Sequence edits to a minibinder against a Clostridiaceae MazG domain protein

The target was a MazG nucleotide pyrophosphohydrolase domain protein from Clostridiaceae, with the sequence: MSIEDYVNLKIKEMVNDAHRNAIDHGFWEEEQNIITKMCVKEFENEEIKAVKRAFMCQRLMLIVSEVSEAVNALRKDDKENYAEELADIILRTSDTSLGDTVDIEKEIKKKMKKNRSRPYKHGKVF

The starting minibinder had 87 residues: SKKDEDKKAFDDALDDAKDALDDAKDKKAKGKLGAPTAYKLAMTTINAKEALQKMGTDSDDAKEAKKKYLKHRKKAVKVVQAYLDKN

A model of the two together, with the target as the first chain:
Amino acid sequence: MSIEDYVNLKIKEMVNDAHRNAIDHGFWEEEQNIITKMCVKEFENEEIKAVKRAFMCQRLMLIVSEVSEAVNALRKDDKENYAEELADIILRTSDTSLGDTVDIEKEIKKKMKKNRSRPYKHGKVF
Amino acid sequence: SKKDEDKKAFDDALDDAKDALDDAKDKKAKGKLGAPTAYKLAMTTINAKEALQKMGTDSDDAKEAKKKYLKHRKKAVKVVQAYLDKN
């Protein structure tokens, strides 16, 4: 097993643990119950998808809130809370990705491989 | 062919839904049926309905698929509704 394969296995473990913790603490319960009721009541697939998309947008905004808290930590020169907020961003993104059936480990590998072949800055400042 | 692909997609989706039903029944029997399991059963059942709709209504395969789907759905709704009634 390569070092890359070992690292990728650890990313999958983190993502799975983050999502399981969120499920166990009820953070997906409201969404799951609402969608389950819509399915039993035979709402159209497009209606169900629209509601799922709205919930996913809400979860994306919760990631943005962690970014905002990281900025607040910097404004207070709170290095410990800043580091915690960076971890929260990663864990919340991990949970959200698995809840939307995204294989985030695969997408990270694909993106890292692509980024290695990019020209220097592409002529951009950043 | 397109018709063979649609039938295979339905068969696969129904198999997933039946697996979710078995898991939900097992958890219900143990007093452990929760929102994630009920949700997976509901969603896989809807996925099977979507695959059925792509088969159309006129072929013998589509008519047989509809019978299998309705048999599954009757069982799935009973389990999911039992969860919803408690929660």
């Amino acid at each position: 097993m390569s070092i890359e394969d070992y690292v990728n296995l650890k990313i999958k473990e983190m993502v799975n643990d983050a999502h399981r913790n969120a499920i166990d603490h009820g953070f997906w319960e409201e969404e799951q119950n609402i969608i389950t009721k819509m399915c039993v009541k035979e709402f159209e697939n497009e209606e169900i998808k629209a509601v799922k998309r709205a919930f996913m947008c809400q979860r994306l905004m919760l990631i943005v809130s962690e970014v905002s808290e990281a900025v607040n930590a910097l404004r207070k020169d709170d290095k410990e809370n800043y580091a915690e907020e960076l971890a929260d961003i990663i864990l919340r993104t991990s949970d959200t990705s698995l809840g939307d059936t995204v294989d985030i480990e695969k997408e990270i590998k694909k993106k890292m491989k692509k980024n290695r072949s990019r020209p220097y800055k592409h002529g951009k400042v950043f | 062919s397109k018709k063979d692909e649609d039938k295979k997609a339905f068969d696969d989706a129904l198999d997933d839904a039946k697996d979710a039903l078995d898991d939900a029944k097992d958890k219900k029997a143990k007093g452990k049926l929760g929102a994630p399991t009920a949700y997976k059963l509901a969603m896989t059942t809807i996925n099977a309905k979507e695959a059925l709709q792509k088969m159309g209504t006129d072929s013998d395969d589509a008519k047989e698929a509809k019978k299998k789907y309705l048999k599954h759905r009757k069982k799935a709704v009973k389990v999911v509704q039992a969860y919803l009634d408690k929660n």

The binding outcomes given here were computed from the interfaces of predicted structures, not measured.

The first design carried Asp11Asn/Lys25Glu, and computed binding stayed about the same. Both positions lay in helix 1 of the binder and made no lasting contact with the target before or after editing, which probably explains why their charges could be changed. Elsewhere, a salt bridge between binder Glu50 and target Lys49 disappeared at no evident cost. The starting sequence remained the working design, the one on which further edits were made.

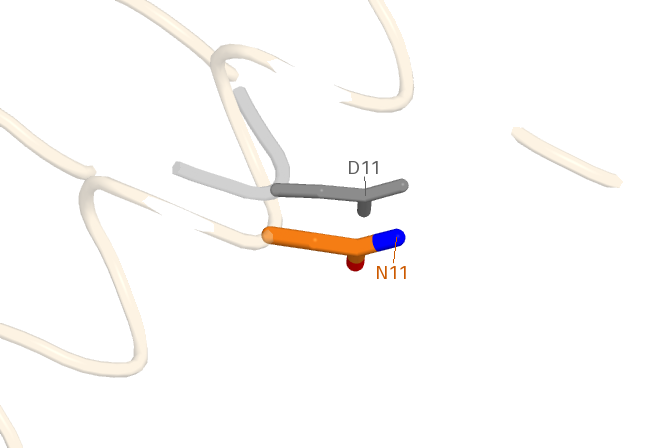
Binder edit Asp11Asn, with the old side chain in gray and the new one in orange; target residues are blue in close-ups, but none is near enough to appear here. Throughout, dashed lines are the polar contacts of just the one model drawn; the discussion ignores those that don't recur across predictions.

Lys49Asn/Tyr83His was predicted to weaken binding and was not kept. Binder position 49, in helix 2, had no steady partner as either lysine or asparagine. In helix 3, Tyr83 had both hydrogen bonded to target Asn33 and rested against it, whereas the smaller histidine retained only the hydrogen bond. Binder Met43 also lost contact with target Ile35, and binder Glu50 lost its salt bridge. Reduced packing at Asn33 was a plausible cause, although the two edits were not tested separately.

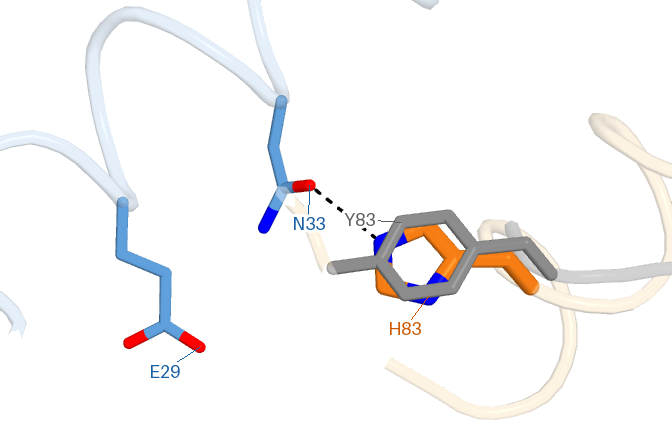
Binder edit Tyr83His beside target Glu29 and Asn33.

Lys28Leu left computed binding essentially unchanged. Neither the charged lysine nor the nonpolar leucine at this helix 1 position engaged the target consistently, so the added hydrophobic surface apparently had nothing on the target to be buried against. The edit was not carried forward.

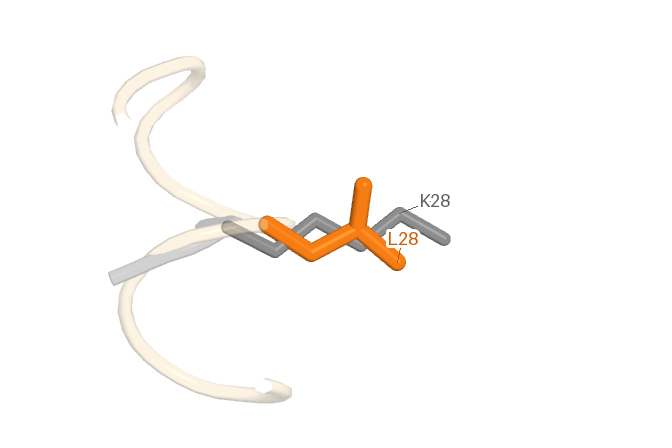
Binder edit Lys28Leu, with no target residue close enough to be drawn.

With Val80Ile/Tyr83Trp, both in helix 3, computed binding went down. Isoleucine lay against target Val40, as valine had. Tryptophan, however, gave up the tyrosine's hydrogen bond and packing with target Asn33 and leaned on target Thr36, against which binder Leu84 no longer rested. Binder Met43 also parted from target Ile35. New hydrogen bonds, from binder Tyr39 to target Lys52 and from the backbone of binder Ile46 to target Asn45, did not compensate. The larger ring may have fitted this site poorly, but a contribution from isoleucine could not be excluded. Both edits were dropped.

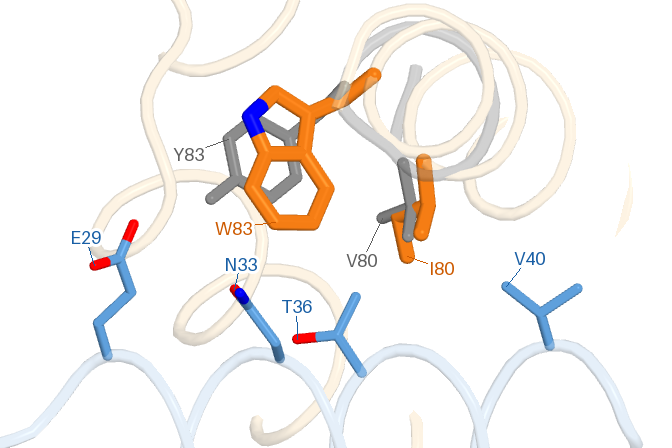
Binder edits Val80Ile/Tyr83Trp with target Glu29, Asn33, Thr36 and Val40.

Gln81Met made no appreciable difference to predicted binding. The helix 3 glutamine had only grazed target Val40, and the more hydrophobic methionine settled against it. Binder Arg73 gained a hydrogen bond to the backbone of the same valine, while binder Met43 lost its contact with target Ile35. These changes may have offset one another, or each may have mattered little. The working design kept Gln81.

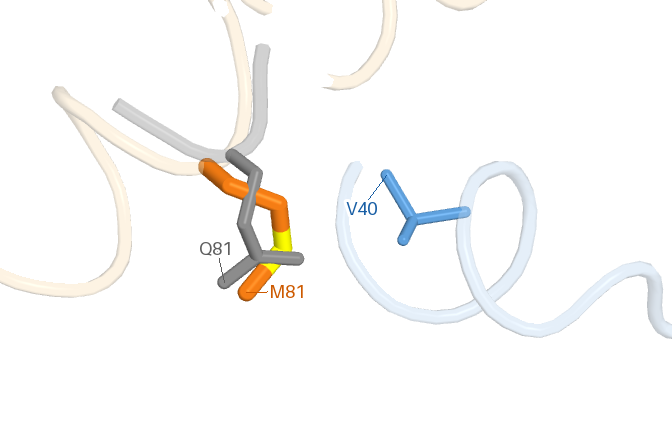
Binder edit Gln81Met next to target Val40.

Tyr39Glu/Tyr83Phe was predicted to weaken binding greatly and was discarded. The binder could not be placed reliably on the target, so only the former contacts could be interpreted. Tyr39, in helix 2, had lain across target Gln32 and Ile35, and glutamate would replace that broad ring with a negative charge beside a nonpolar side chain. Phenylalanine at binder position 83 would preserve a ring but lack the hydroxyl for hydrogen bonding to target Asn33. Either loss, or the two together, could have been responsible.

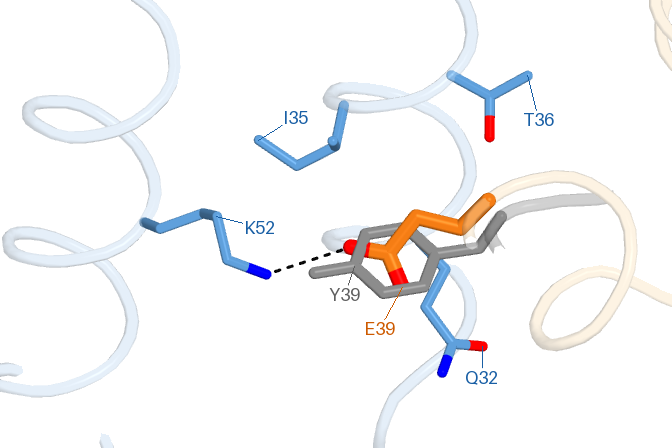
Binder edit Tyr39Glu with target Gln32, Ile35, Thr36 and Lys52.

Ala38Gln sent computed binding sharply down, and no dependable bound arrangement emerged. The original alanine in helix 2 had made only glancing contact with target Thr36. Such a large effect from a single edit suggested that the position faced the target across a gap too narrow for glutamine, so that alanine was useful mainly for being small. Ala38 was retained.

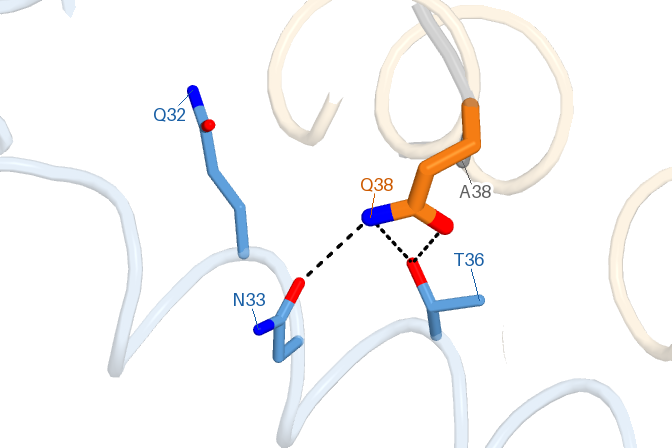
Binder edit Ala38Gln near target Gln32, Asn33 and Thr36.

For Pro36His, computed binding was about level with that of the working design. The proline in helix 2 had rested against target Ile23 and Gln32. Histidine preserved the Ile23 contact and formed hydrogen bonds to Gln32 through both its backbone and its side chain. Polar contacts thus seemed to substitute for packing without adding to it, and the edit was not adopted.

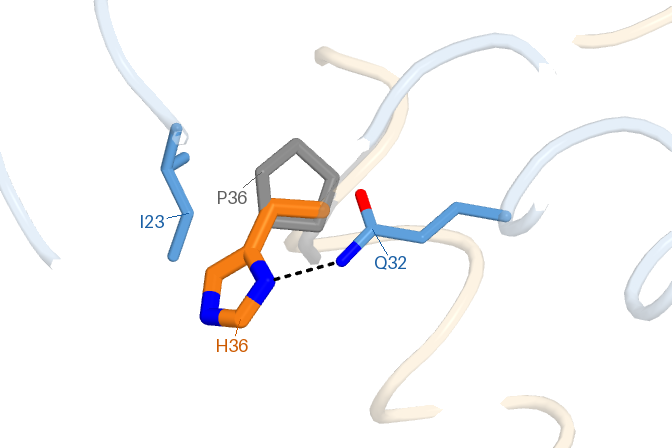
Binder edit Pro36His with target Ile23 and Gln32.

The design with Tyr39Trp/Arg73Met was predicted to bind much more weakly and was set aside. Its position on the target was too uncertain for new contacts to be assigned. Arg73, in helix 3, had lain alongside target Glu42 and formed a salt bridge with it, which neutral methionine could not do. Tryptophan kept binder position 39 aromatic but may have been too bulky for the tyrosine's place on target Gln32 and Ile35. The share of each edit remained unknown.

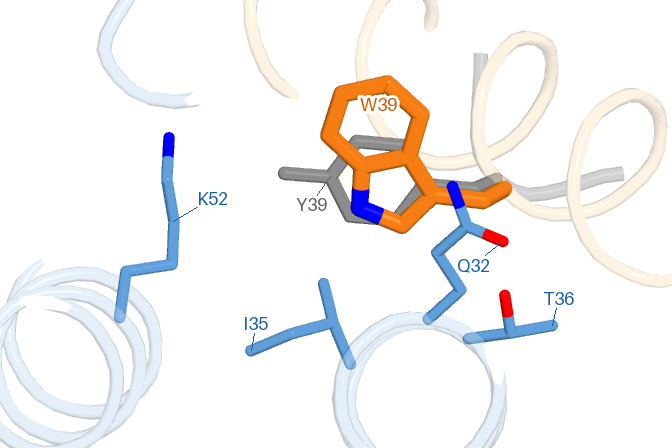
Binder edit Tyr39Trp among target Gln32, Ile35, Thr36 and Lys52.

With Leu84Asp, computed binding went down. The helix 3 leucine had spanned target Thr36, Lys37 and Val40, but aspartate kept only the contact with Lys37 and formed no salt bridge to it. Packing was also lost between binder Ala42 and target Thr36, and between binder Tyr83 and target Asn33. A short, charged side chain apparently could not cover this largely nonpolar patch, and leucine was retained.

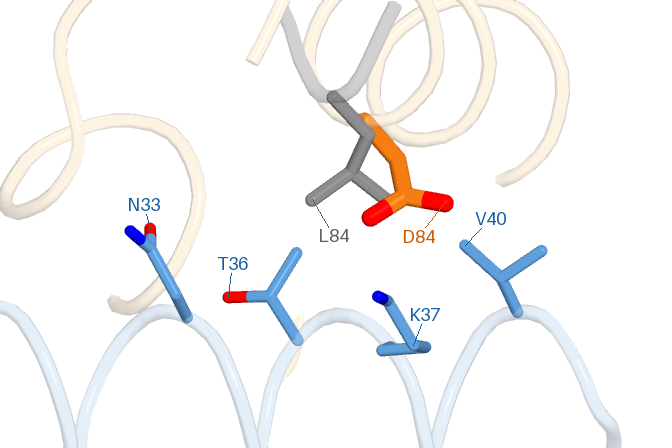
Binder edit Leu84Asp with target Asn33, Thr36, Lys37 and Val40.

Lys49Arg/Gln53Ser, both in helix 2, was predicted to strengthen binding. Where the binder's lysine had found no steady partner, arginine formed a salt bridge with target Glu42 and hydrogen bonds to the backbone of target Phe43 and to target Asn45. Binder Gln53 had only brushed Asn45, and serine made no persistent contact. Binder Arg73 additionally hydrogen bonded to the backbone of target Val40. Arginine carries the same charge as lysine, but its broad guanidinium group offers more hydrogen bond donors, which plausibly suited this target loop and the adjoining helix. The shorter serine may also have helped by leaving room, and neither edit was tested alone. This became the working design.

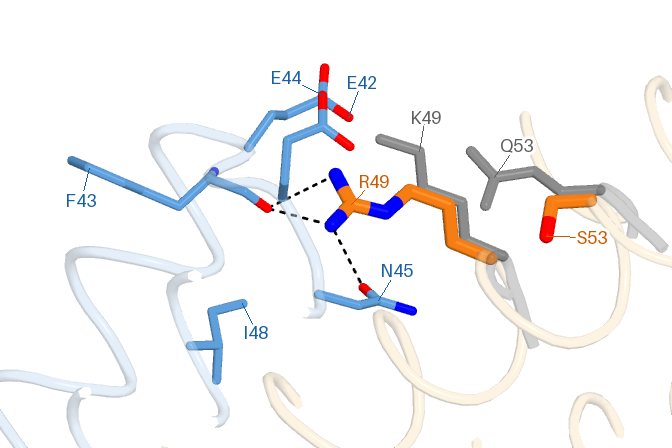
Binder edits Lys49Arg/Gln53Ser with target Glu42, Phe43, Glu44, Asn45 and Ile48.

Ile46Leu had little effect on computed binding. In helix 2, leucine sat against target Cys39 and Ile48 just as isoleucine had, suggesting that this nonpolar site accepted either shape. Binder Met43 lost its contact with target Ile35, and binder Arg49 lost its links to target Glu42 and Asn45; the contacts did not explain why these losses cost so little. Ile46 stayed in the working design.

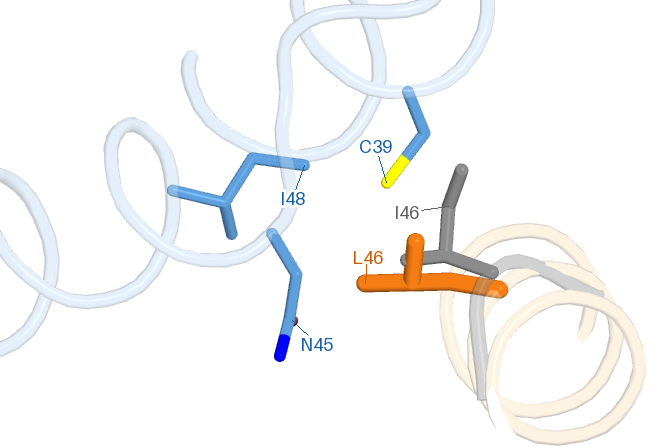
Binder edit Ile46Leu beside target Cys39, Asn45 and Ile48.

Ala35Tyr/Arg73Gly was predicted to weaken binding severely, and the modelled complex was unreliable. Ala35, in helix 2, had fitted against target Glu29, where a tyrosine ring may have lacked room. Glycine removed the binder side chain that had paired with target Glu42 and hydrogen bonded to the backbone of target Val40, and it might also have destabilized helix 3. The two effects could not be separated, and neither edit was kept.

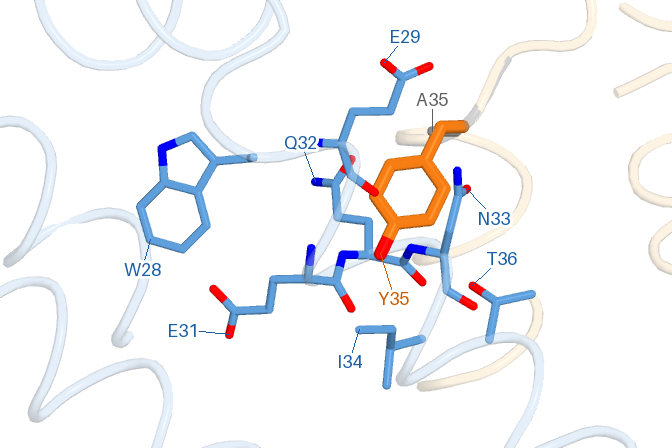
Binder edit Ala35Tyr, overlaid on the working design's pose, near target Trp28, Glu29, Gln32 and Asn33.

With Val80Leu, computed binding went up. Valine in helix 3 had touched only target Val40, whereas leucine reached Thr36 as well. Nearby, binder Thr45 came to rest on target Cys39, binder Arg73 added a hydrogen bond to the Cys39 backbone, and binder Leu84 gained contact with target Val40, although binder Arg49 lost its salt bridge with target Glu42. The longer nonpolar side chain probably filled space along the target helix and helped its neighbors seat. The edit joined Lys49Arg/Gln53Ser in the working design.

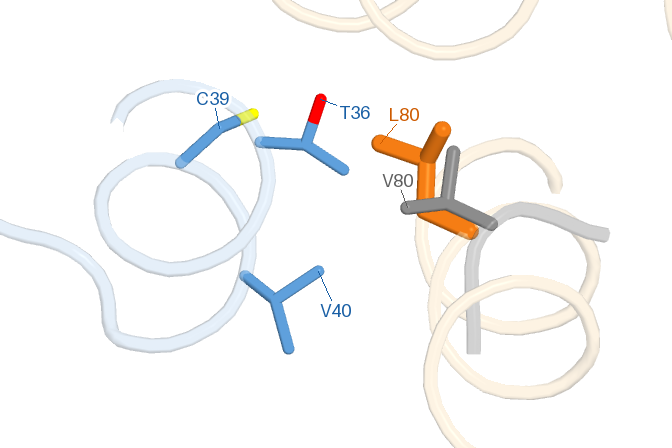
Binder edit Val80Leu with target Thr36, Cys39 and Val40.

Pro36His, made on the updated working design, again left computed binding about the same. As before, histidine stayed against target Ile23 and exchanged the proline's packing on target Gln32 for backbone and side-chain hydrogen bonds. The two residues appeared interchangeable in both backgrounds, and proline was kept.

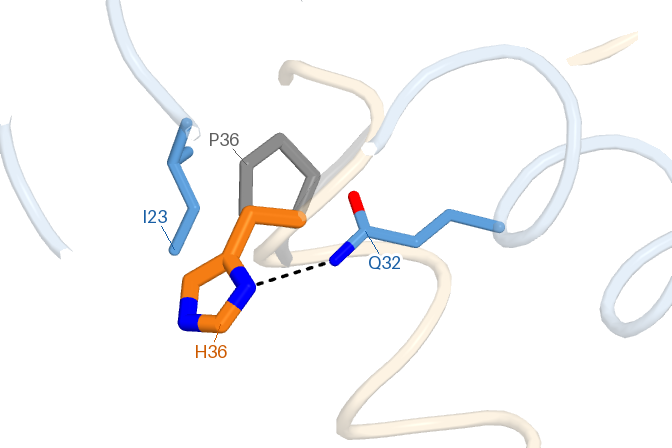
Binder edit Pro36His beside target Ile23 and Gln32.

Ala42Gln drove computed binding far down and left the binder without a credible placement. The helix 2 alanine had nestled against target Thr36 and Cys39, near the middle of the interface. Glutamine was probably too long for that space and would also have brought a polar amide into a tightly packed site. The edit was rejected.

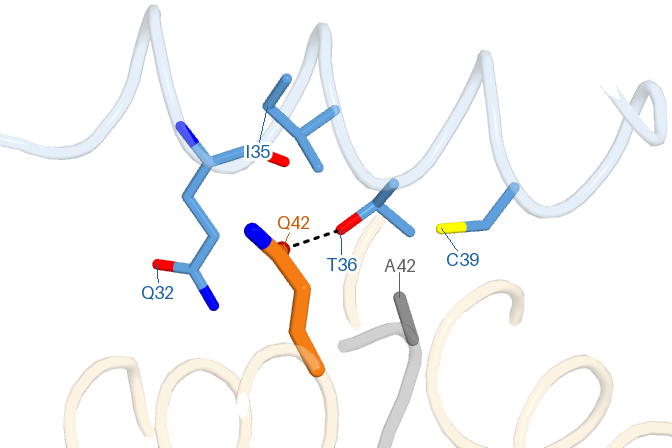
Binder edit Ala42Gln with target Gln32, Ile35, Thr36 and Cys39.

Leu84Glu was predicted to weaken binding and was not adopted. Like aspartate, glutamate held on to target Lys37 but gave up the leucine's contacts with target Thr36 and Val40. Its extra length did not restore them, which suggested that the site called for nonpolar bulk more than for a charge opposite to the lysine's.

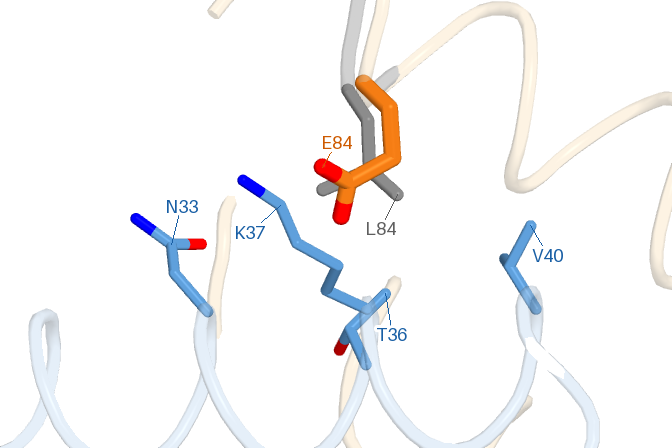
Binder edit Leu84Glu with target Asn33, Thr36, Lys37 and Val40.

After Glu50Ala, computed binding held roughly steady. The edit removed the salt bridge from helix 2 to target Lys49, leaving an alanine that only skimmed target Asn45. That ion pair seemed to contribute little, perhaps because water could satisfy both charges about as well. The working design kept Glu50.

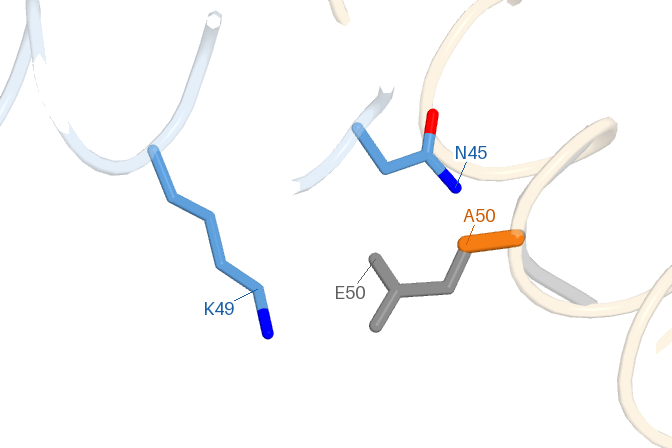
Binder edit Glu50Ala near target Asn45 and Lys49.

Ala42Met/Leu84Thr was predicted to weaken binding drastically, with no trustworthy model of the complex. Methionine, although nonpolar, probably overfilled the alanine's place against target Thr36 and Cys39, as glutamine appeared to have done. Threonine offered less nonpolar surface than leucine for target Thr36, Lys37 and Val40. Both positions had been sensitive to single edits, so either could have contributed, and the pair was discarded.

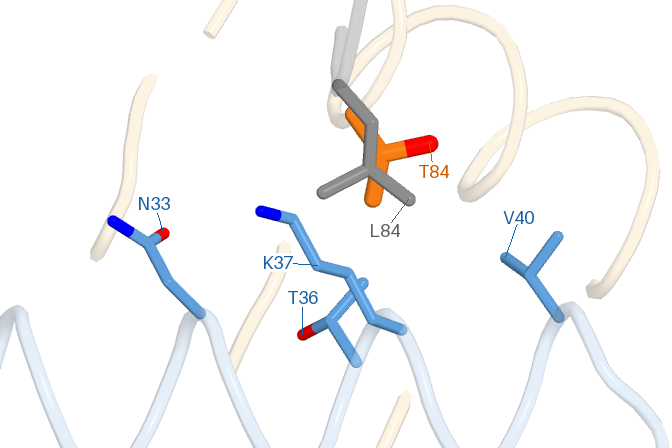
Binder edit Leu84Thr with target Asn33, Thr36, Lys37 and Val40.

The best design overall carried Lys49Arg/Gln53Ser/Val80Leu. It had a confidently modelled interface and was predicted to bind much more strongly than the starting minibinder. Its sequence was: SKKDEDKKAFDDALDDAKDALDDAKDKKAKGKLGAPTAYKLAMTTINAREALSKMGTDSDDAKEAKKKYLKHRKKAVKVLQAYLDKN

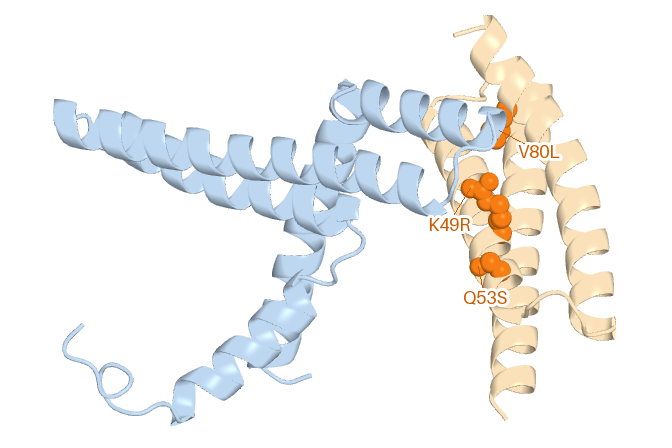
The final complex, with the target in pale blue, the binder in pale orange and the side chains that differ from the start as orange spheres.

Taken together, the predictions favored a binder whose helices 2 and 3 fitted closely around the target helix bearing Gln32, Ile35, Thr36, Cys39 and Val40. On the binder, they favored leucine at positions 80 and 84 to cover target Thr36 and Val40, isoleucine or leucine at 46 against target Cys39 and Ile48, and small alanines at 38 and 42. On the less certain evidence of paired edits, they also favored alanine at 35, tyrosine at 39 across target Gln32 and Ile35, and tyrosine at 83 to both pack and hydrogen bond with target Asn33. Around the target's Glu42 loop, they favored arginine at binder positions 49 and 73, the former introduced together with Ser53, supplying hydrogen bonds to the target backbone and, from Arg73, a salt bridge to Glu42.

The predictions argued against larger side chains at binder positions 38 and 42 and acidic ones at 84, and every design that replaced Tyr39, Arg73 or Tyr83 had weaker computed binding. The edits tried in helix 1 and at binder positions 36, 50 and 81 were tolerated but offered no predicted gain.